Student: What is the target, and where does the nanobody sit on it?

Tutor: It is 50S ribosomal protein L7 from Lactobacillus, possibly just one domain. The site spans helices and adjoining loops, mixing hydrophobic and positively charged side chains. Every structure and binding effect here is computed, not measured.

Student: Here are the sequences, numbered sequentially rather than by an antibody scheme.

Target: MHNRKKIINFLGLIQRAGKIVSGTDLVVSSIKTGKVKLVIIASDLSKATRQEIEALAQKKGLPIIDEFSELEISQAIGKTRKVLAVSDLGFSKAIQKKLNEGV

Starting nanobody: QVQLQESGGGLVQAGSSLRLACAATGSLADMNMLGWYRQAPGKQRGMVAIILSDGETRYADSVKGRFTISRDNAKNTVYLQMNSLKPEDTATYYCHAVKLNFDDDDFDIIEYWGQGTQVTVSS

Backbone model:
Amino acid sequence: MHNRKKIINFLGLIQRAGKIVSGTDLVVSSIKTGKVKLVIIASDLSKATRQEIEALAQKKGLPIIDEFSELEISQAIGKTRKVLAVSDLGFSKAIQKKLNEGV
Amino acid sequence: QVQLQESGGGLVQAGSSLRLACAATGSLADMNMLGWYRQAPGKQRGMVAIILSDGETRYADSVKGRFTISRDNAKNTVYLQMNSLKPEDTATYYCHAVKLNFDDDDFDIIEYWGQGTQVTVSS
């Protein structure tokens, strides 16, 4: 809804700021190296891939957002992606706060 | 509430330098992201340079090593130093600011744009 579109637009700004890592393999490696602050997975991601990422994020204590489809994520960053990571703590907190407040 | 006004554009020869300035009526120190964008006729507006609140900067590949973004919070101004200008740098240059407005119960992403200043680089 209103907050949904604001969060999608904000992802585009974060991408331009260089604080988005995208693509399943690169996100997984970035989680392992400790650079990730927030994981975003497509709501229509396959069960197997979803479970792999959730397990890794849980092990590292990372928040996950899964409310957005692959289409919405891809539109936000201008390329086809099912998995994103935010590498900036301030931007990560801003997304989470807006999503929790806007439910 | 915040108004941005660019200055420093003009017509210059290739290889010249220009310094763009963007003055604000509100506090730029409160902005989470400041930047310069440019748009040539018939093209989409594209990022040139960004400076984050922690001082980290980013540049489009086409301008790396030639352009430097900076800010002066005391003068409430963001700058773009443009060296070694090329005809391909010809565009309208826009100042951009982003504020993340955190109220306890509300969050907004507020974007401000300047009106643009023309830079023309002749060969």
């Amino acid at each position: 809804m209103h907050n949904r579109k604001k969060i999608i637009n904000f992802l585009g700004l974060i991408q331009r700021a260089g604080k988005i890592v995208s693509g399943t393999d690169l996100v997984v490696s970035s989680i392992k190296t400790g650079k990730v602050k927030l994981v975003i997975i497509a709501s229509d991601l396959s069960k197997a891939t979803r479970q792999e990422i959730e397990a890794l994020a849980q092990k590292k204590g990372l928040p996950i957002i899964d409310e957005f489809s692959e289409l919405e994520i891809s539109q936000a960053i201008g390329k086809t992606r099912k998995v994103l990571a935010v590498s900036d703590l301030g931007f990560s907190k801003a997304i989470q706060k807006k999503l929790n407040e806007g439910v | 509430q915040v108004q941005l006004q660019e200055s420093g554009g003009g017509l210059v020869q290739a290889g010249s330098s220009l310094r763009l300035a963007c003055a604000a009526t509100g506090s730029l120190a409160d902005m989470n992201m400041l930047g310069w964008y440019r748009q040539a006729p018939g093209k989409q507006r594209g990022m040139v340079a960004i400076i984050l609140s922690d001082g980290e900067t980013r540049y489009a590949d086409s301008v790396k090593g030639r352009f430097t973004i900076s800010r002066d919070n005391a003068k409430n101004t963001v700058y773009l130093q443009m060296n070694s200008l090329k005809p391909e740098d010809t565009a309208t240059y826009y100042c951009h600011a982003v504020k993340l407005n955190f109220d306890d119960d509300d969050f907004d992403i507020i974007e401000y744009w300047g009106q643009g200043t023309q830079v023309t680089v002749s060969s």

How do they meet?

Tutor: The binder's CDR3 covers the target's F10, L13, F91 and A94 and forms salt bridges with its K6 and K98. CDR2 meets the target's R16 through K19, helped by framework Y37, while CDR1 touches its L13 and A17. This design is the current lead, and each variant edits whichever design holds that place.

Student: Could V98->G, F102->L and D104->A in CDR3 weaken the interaction?

Tutor: Yes, they are predicted to weaken it. V98 rests on target L13 and F102 on target A94 and K97, while D104 only grazes K97. Smaller side chains may give up packing, but no reliable pose shows which edit matters.

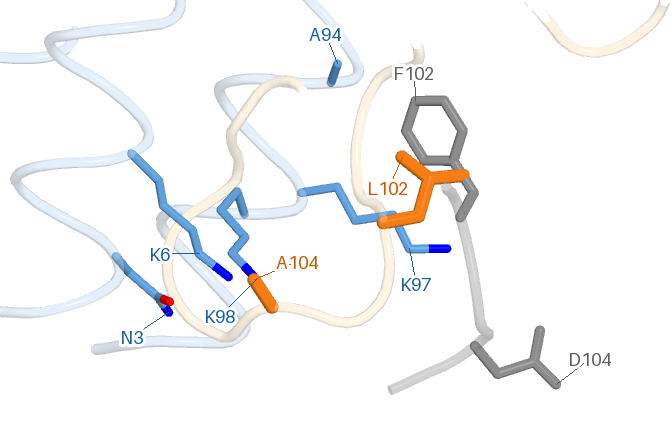
F102->L and D104->A on the earlier pose near target A94, K97 and K98, with old side chains gray, new ones orange and target residues blue. Here and below, any dashes link polar atoms that lie close in one sampled model; the discussion ignores those that don't recur across predictions.

Student: After R58->Y in CDR2, does the nanobody bind more or less avidly?

Tutor: Less avidly, the prediction suggests. R58 hydrogen-bonds to the backbone of target R16 and lies against its A17 and G18. The variant's placement is uncertain, but a rigid ring may be unable to make that bond.

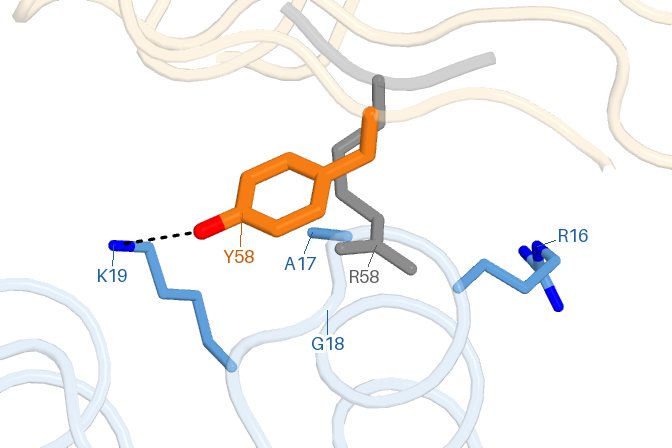
R58->Y beside target R16, A17 and G18.

Student: What is your verdict on I50->E in CDR2 with L100->F and F107->L in CDR3?

Tutor: Very unfavourable; predicted binding drops sharply, leaving no dependable pose. I50 contacts target R16, L100 target F10 and F91, and F107 target F10, A94 and K98. Adding a charge while reshaping hydrophobic contacts may disturb too much at once.

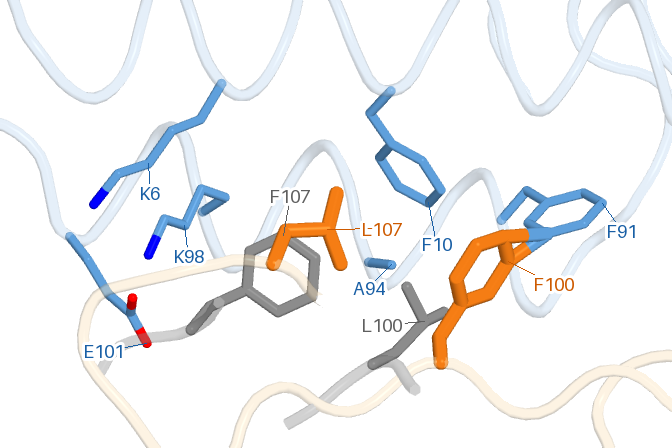
L100->F and F107->L near target F10, F91, A94 and K98.

Student: Say what L52->G in CDR2 and F102->D do to the interaction.

Tutor: They loosen it, as modelled. L52 leans on target K19, and F102 on target A94 and K97. No clear pose emerges, but both edits remove nonpolar surface, which an acid near a lysine may not repay.

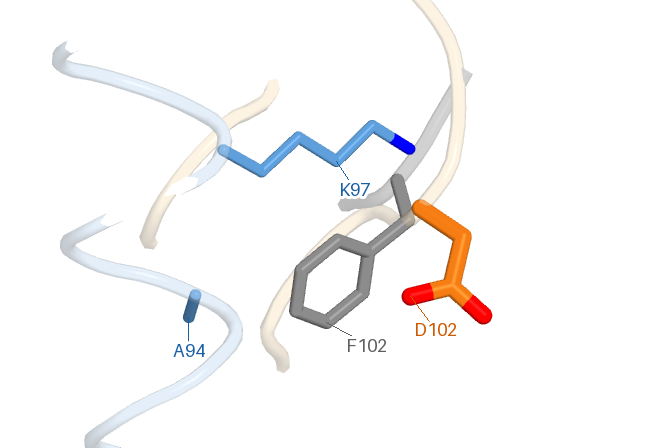
F102->D near target A94 and K97.

Student: What is the net effect of L52->V with R58->K?

Tutor: A predicted net loss. Valine has less reach toward target K19, and lysine keeps arginine's charge but not its hydrogen-bonding geometry at the target's R16 backbone. With the pose unresolved, either could be responsible.

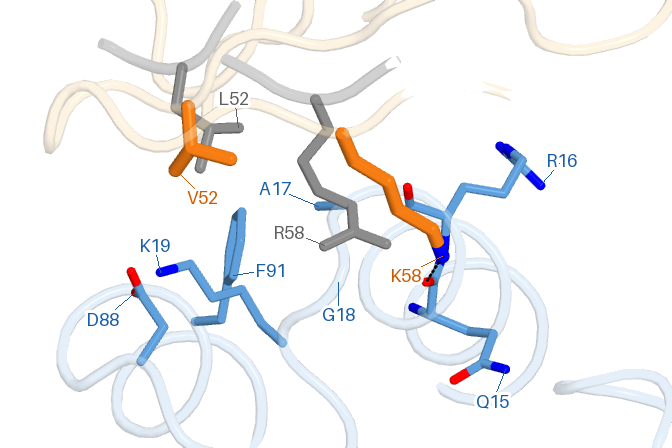
R58->K and L52->V near target R16, A17 and K19.

Student: Could D108->W in CDR3 weaken the interaction?

Tutor: Unlikely; predicted binding stays similar. Salt bridges to target K6 and K98 give way to tryptophan packing against those lysines and target F10, while binder F102 loses target K97. Packing seems to offset the lost charge pairing. The current lead keeps D108.

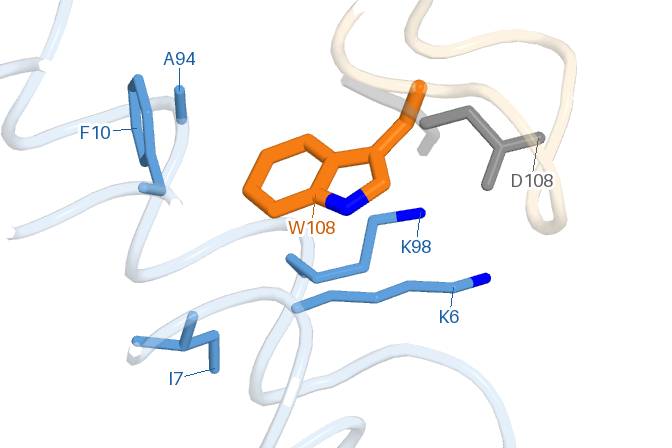
D108->W among target K6, F10 and K98.

Student: After D104->G, is binding more or less avid?

Tutor: Apparently neither; computed binding looks unchanged. Both residues merely brush target K97, so this side chain probably contributes little. The edit is not kept.

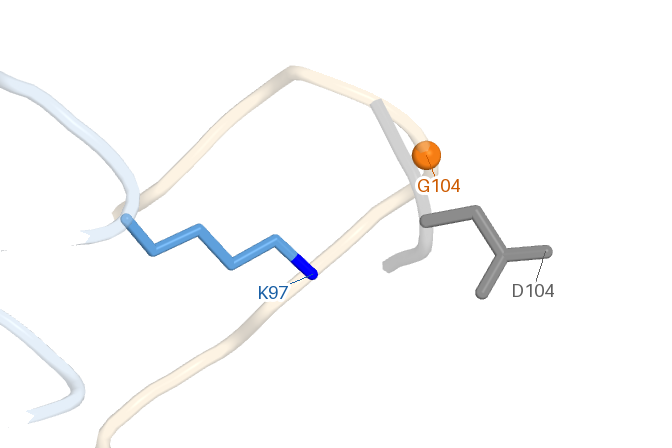
D104->G near target K97.

Student: What verdict would you give E56->T in CDR2, with R58->K and V98->L?

Tutor: Unfavourable; predicted binding goes down. Threonine cannot keep E56's salt bridge to target K19, lysine alters the contact with the target's R16 backbone, and leucine adds bulk at its L13. Lacking a trustworthy pose, these remain possible causes.

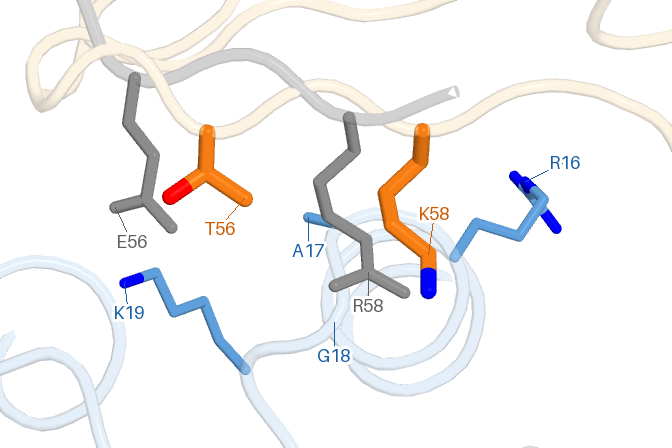
R58->K and E56->T near target R16 through K19.

Student: Say what I50->F, F107->Y and D108->M do.

Tutor: They loosen the modelled interaction greatly, and no pose is convincing. Larger side chains may crowd I50's place at target R16 or F107's at target F10, A94 and K98. Methionine forfeits D108's salt bridges, though tryptophan does so at no clear cost.

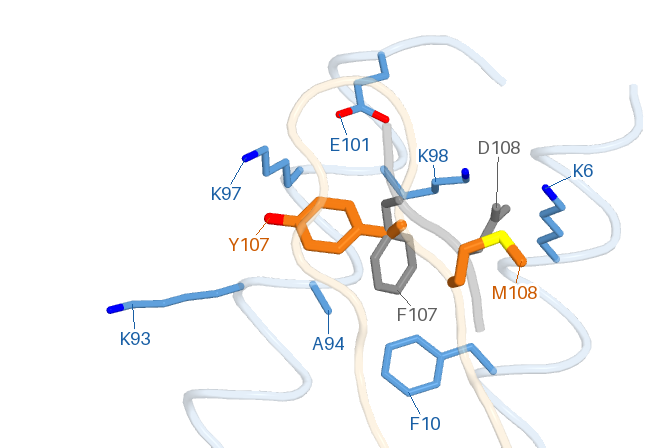
F107->Y and D108->M near target K6, F10 and K98.

Student: What is the net effect of L100->K?

Tutor: A large predicted loss. L100 nestles against target F10 and F91. The variant cannot be placed reliably, but burying a positive charge between aromatic rings on an already basic surface is probably costly.

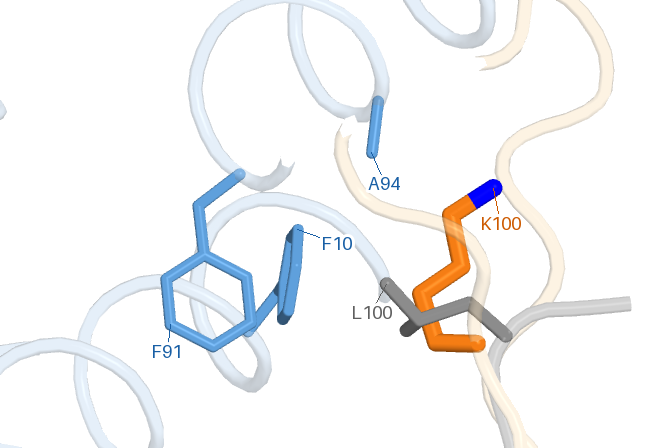
L100->K on the earlier pose, near target F10, F91 and A94.

Student: Could L52->N and R58->K, with D103->L in CDR3, weaken the interaction?

Tutor: Yes, severely, by prediction. D103 only skims target K97 and E101, whereas L52 and R58 contact the target's K19 and R16. That makes the CDR2 edits plausible causes, though no settled pose confirms it.

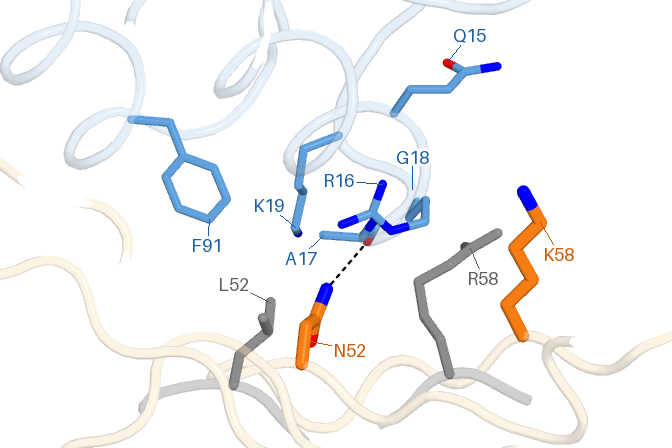
R58->K and L52->N near target R16, A17 and K19.

Student: After R58->N and L100->W, is binding more or less avid?

Tutor: More avid, the prediction indicates, and this becomes the current lead. N58 keeps the hydrogen bond to the target's R16 backbone and the contact with its A17, releasing G18. W100 meets target L13 and F91 instead of F10 and F91. Binder I50 shifts from target R16 to A17, and binder F102 trades target K97 for F10. A compact, neutral donor and a broad ring plausibly suit these spots, but their contributions cannot be separated.

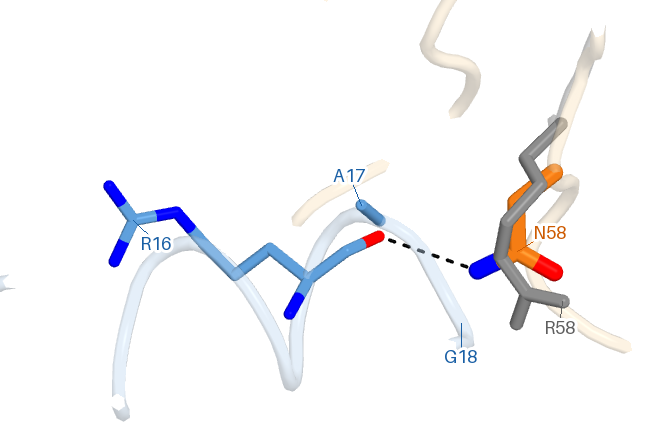
R58->N beside target R16, A17 and G18.

Student: What is your verdict on D104->T?

Tutor: Neutral; predicted binding is flat, so D104 stays. In the current lead it makes a backbone hydrogen bond with target K98, whereas threonine just grazes target K97 and E101. That bond appears dispensable.

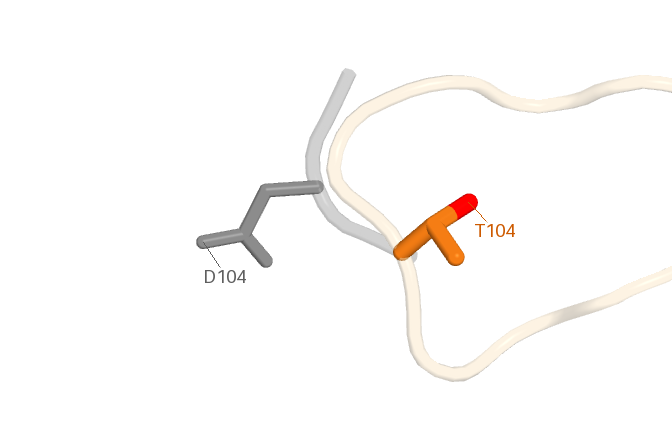
D104->T, with the old binder laid onto the new pose and no target residue near enough to draw.

Student: Say what N58->H and F102->H do.

Tutor: They loosen the predicted interaction markedly, leaving the pose in doubt. One histidine may miss N58's bond to the target's R16 backbone, and the other offers target F10 and A94 a more polar ring.

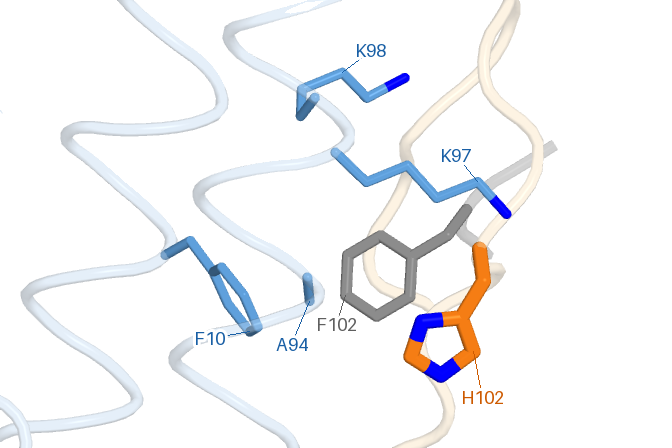
F102->H near target F10, A94 and K97.

Student: What is the net effect of E56->D, N58->D and F107->W?

Tutor: A heavy predicted loss, with no credible pose. D56 has less reach toward target K19, and D58 lacks the side-chain donor for the target's R16 backbone. Tryptophan may overfill F107's place among target K6, F10 and K98.

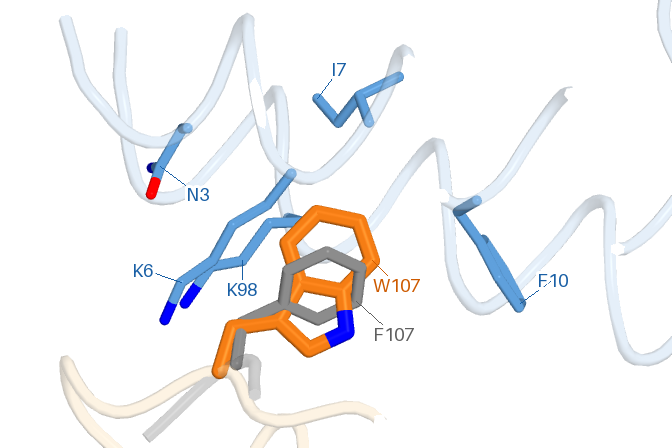
F107->W near target K6, F10 and K98.

Student: Could M31->F in CDR1 weaken the interaction?

Tutor: Unlikely; it is predicted to strengthen it, and the current lead now adds F31. Neither residue touches the target consistently, so the contacts do not explain the gain.

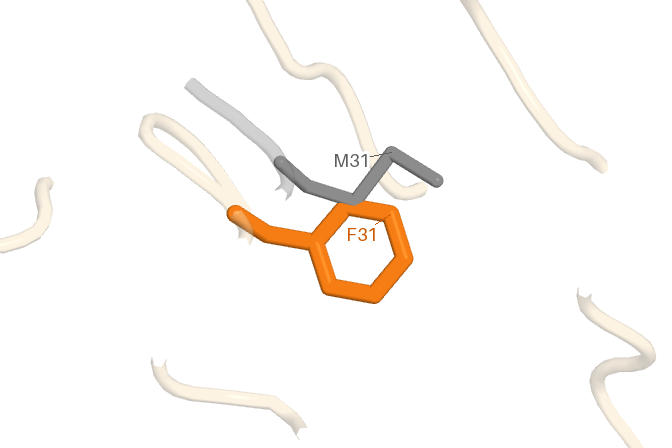
M31->F, with no target residue near enough to draw.

Student: After M33->L in CDR1 and D103->S, is binding more or less avid?

Tutor: Much less avid, as computed. M33 sits against target L13 and A17, which leucine hardly reaches. D103's backbone hydrogen bond with target K97 fades to a glancing contact. Binder D108 gains a salt bridge to target K6, apparently too little to compensate.

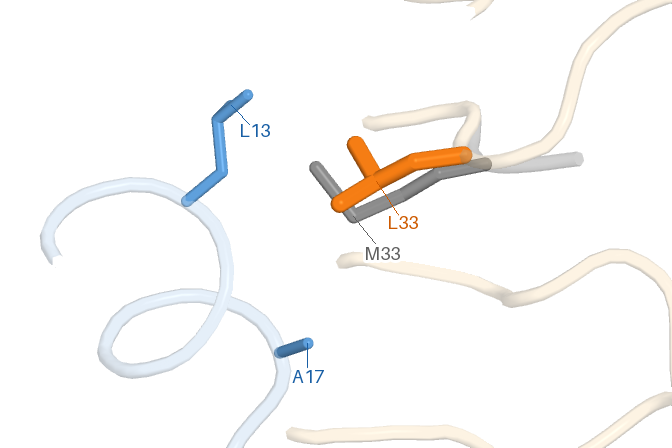
M33->L beside target L13 and A17.

Student: What verdict would you give I50->F, F102->E and F107->W?

Tutor: Strongly unfavourable; predicted binding plunges, and the placement is unclear. F102 now lies against target F10, G90, F91 and A94, probably a poor home for a charge. Larger rings may also crowd I50's contact with target A17 and F107's with target F10, A94, K97 and K98.

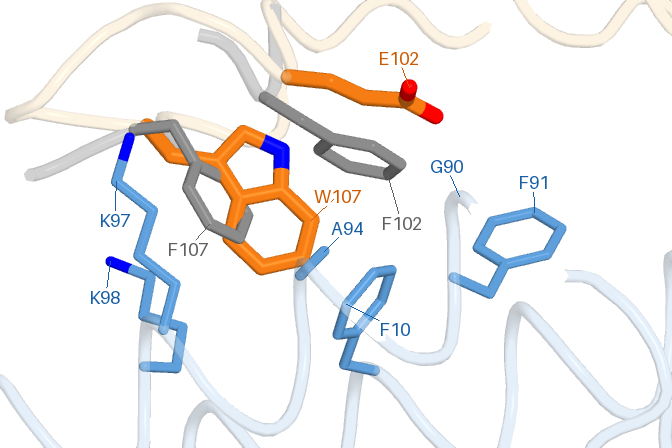
F107->W and F102->E on the earlier pose, near target F10, F91, A94 and K98.

Student: Say what M33->V, with K99->Y and F102->V in CDR3, does.

Tutor: It tightens the predicted interaction greatly, giving a new current lead with a shifted pose. V33 keeps target L13 and swaps target A17 for F91. V102 leaves the hydrophobic patch to lie along target K93 and K97, retaining the backbone hydrogen bond with K97. Position 99 makes no lasting target contact before or after. Binder I50, L52 and W100 gain target R16, K19 and A94 respectively, while W100 loses target L13 and binder F107 loses target F10. The compact valines may let the binder settle differently, but no edit is isolated.

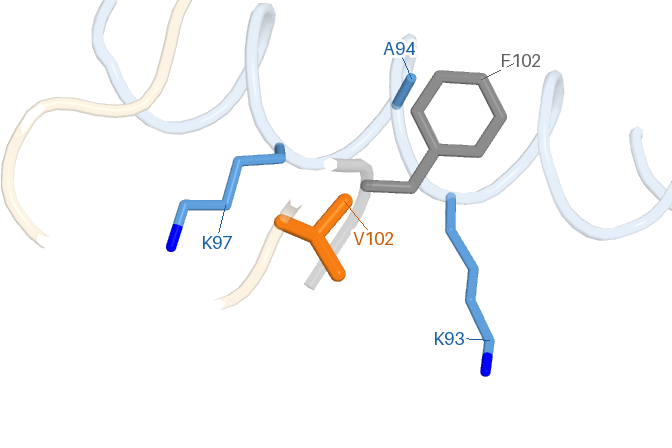
F102->V near target K93, A94 and K97, with the old binder laid onto the new pose.

Student: Which design is best overall?

Tutor: That last variant, predicted to bind far better than the start, with a confidently modelled interface. It carries M31->F, M33->V, R58->N, K99->Y, L100->W and F102->V.

Final nanobody: QVQLQESGGGLVQAGSSLRLACAATGSLADFNVLGWYRQAPGKQRGMVAIILSDGETNYADSVKGRFTISRDNAKNTVYLQMNSLKPEDTATYYCHAVYWNVDDDDFDIIEYWGQGTQVTVSS

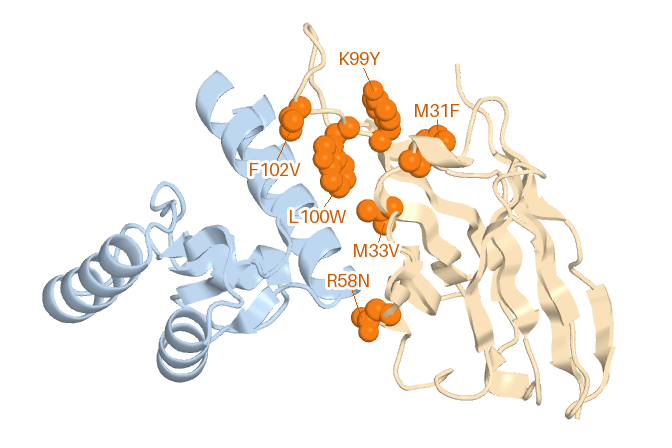
The final complex, with the target pale blue, the binder pale orange and side chains that differ from the start as orange spheres.

Student: So what does this target want from a binder?

Tutor: The predictions favor hydrophobic cover for its F10, L13, F91 and A94, supplied by binder V33, V98, W100, F107 and I109, with V102 along the target's K93 and K97. At the target's R16 and A17, they favor Y37 and N58 for hydrogen bonds and M47 and I50 for packing. Binder L52 and the acidic E56 suit target K19. Position 108 accepts aspartate or tryptophan beside target K6 and K98, and 104 tolerates glycine or threonine. F31 helps for reasons the contacts leave open.

The clearest things to avoid are lysine at binder position 100 and tyrosine at 58, each predicted to weaken binding alone. Lysine at 58, polar or charged residues at 102, and replacements for I50, L52, E56 or F107 also fare poorly, but only in combinations, so those cautions are less certain.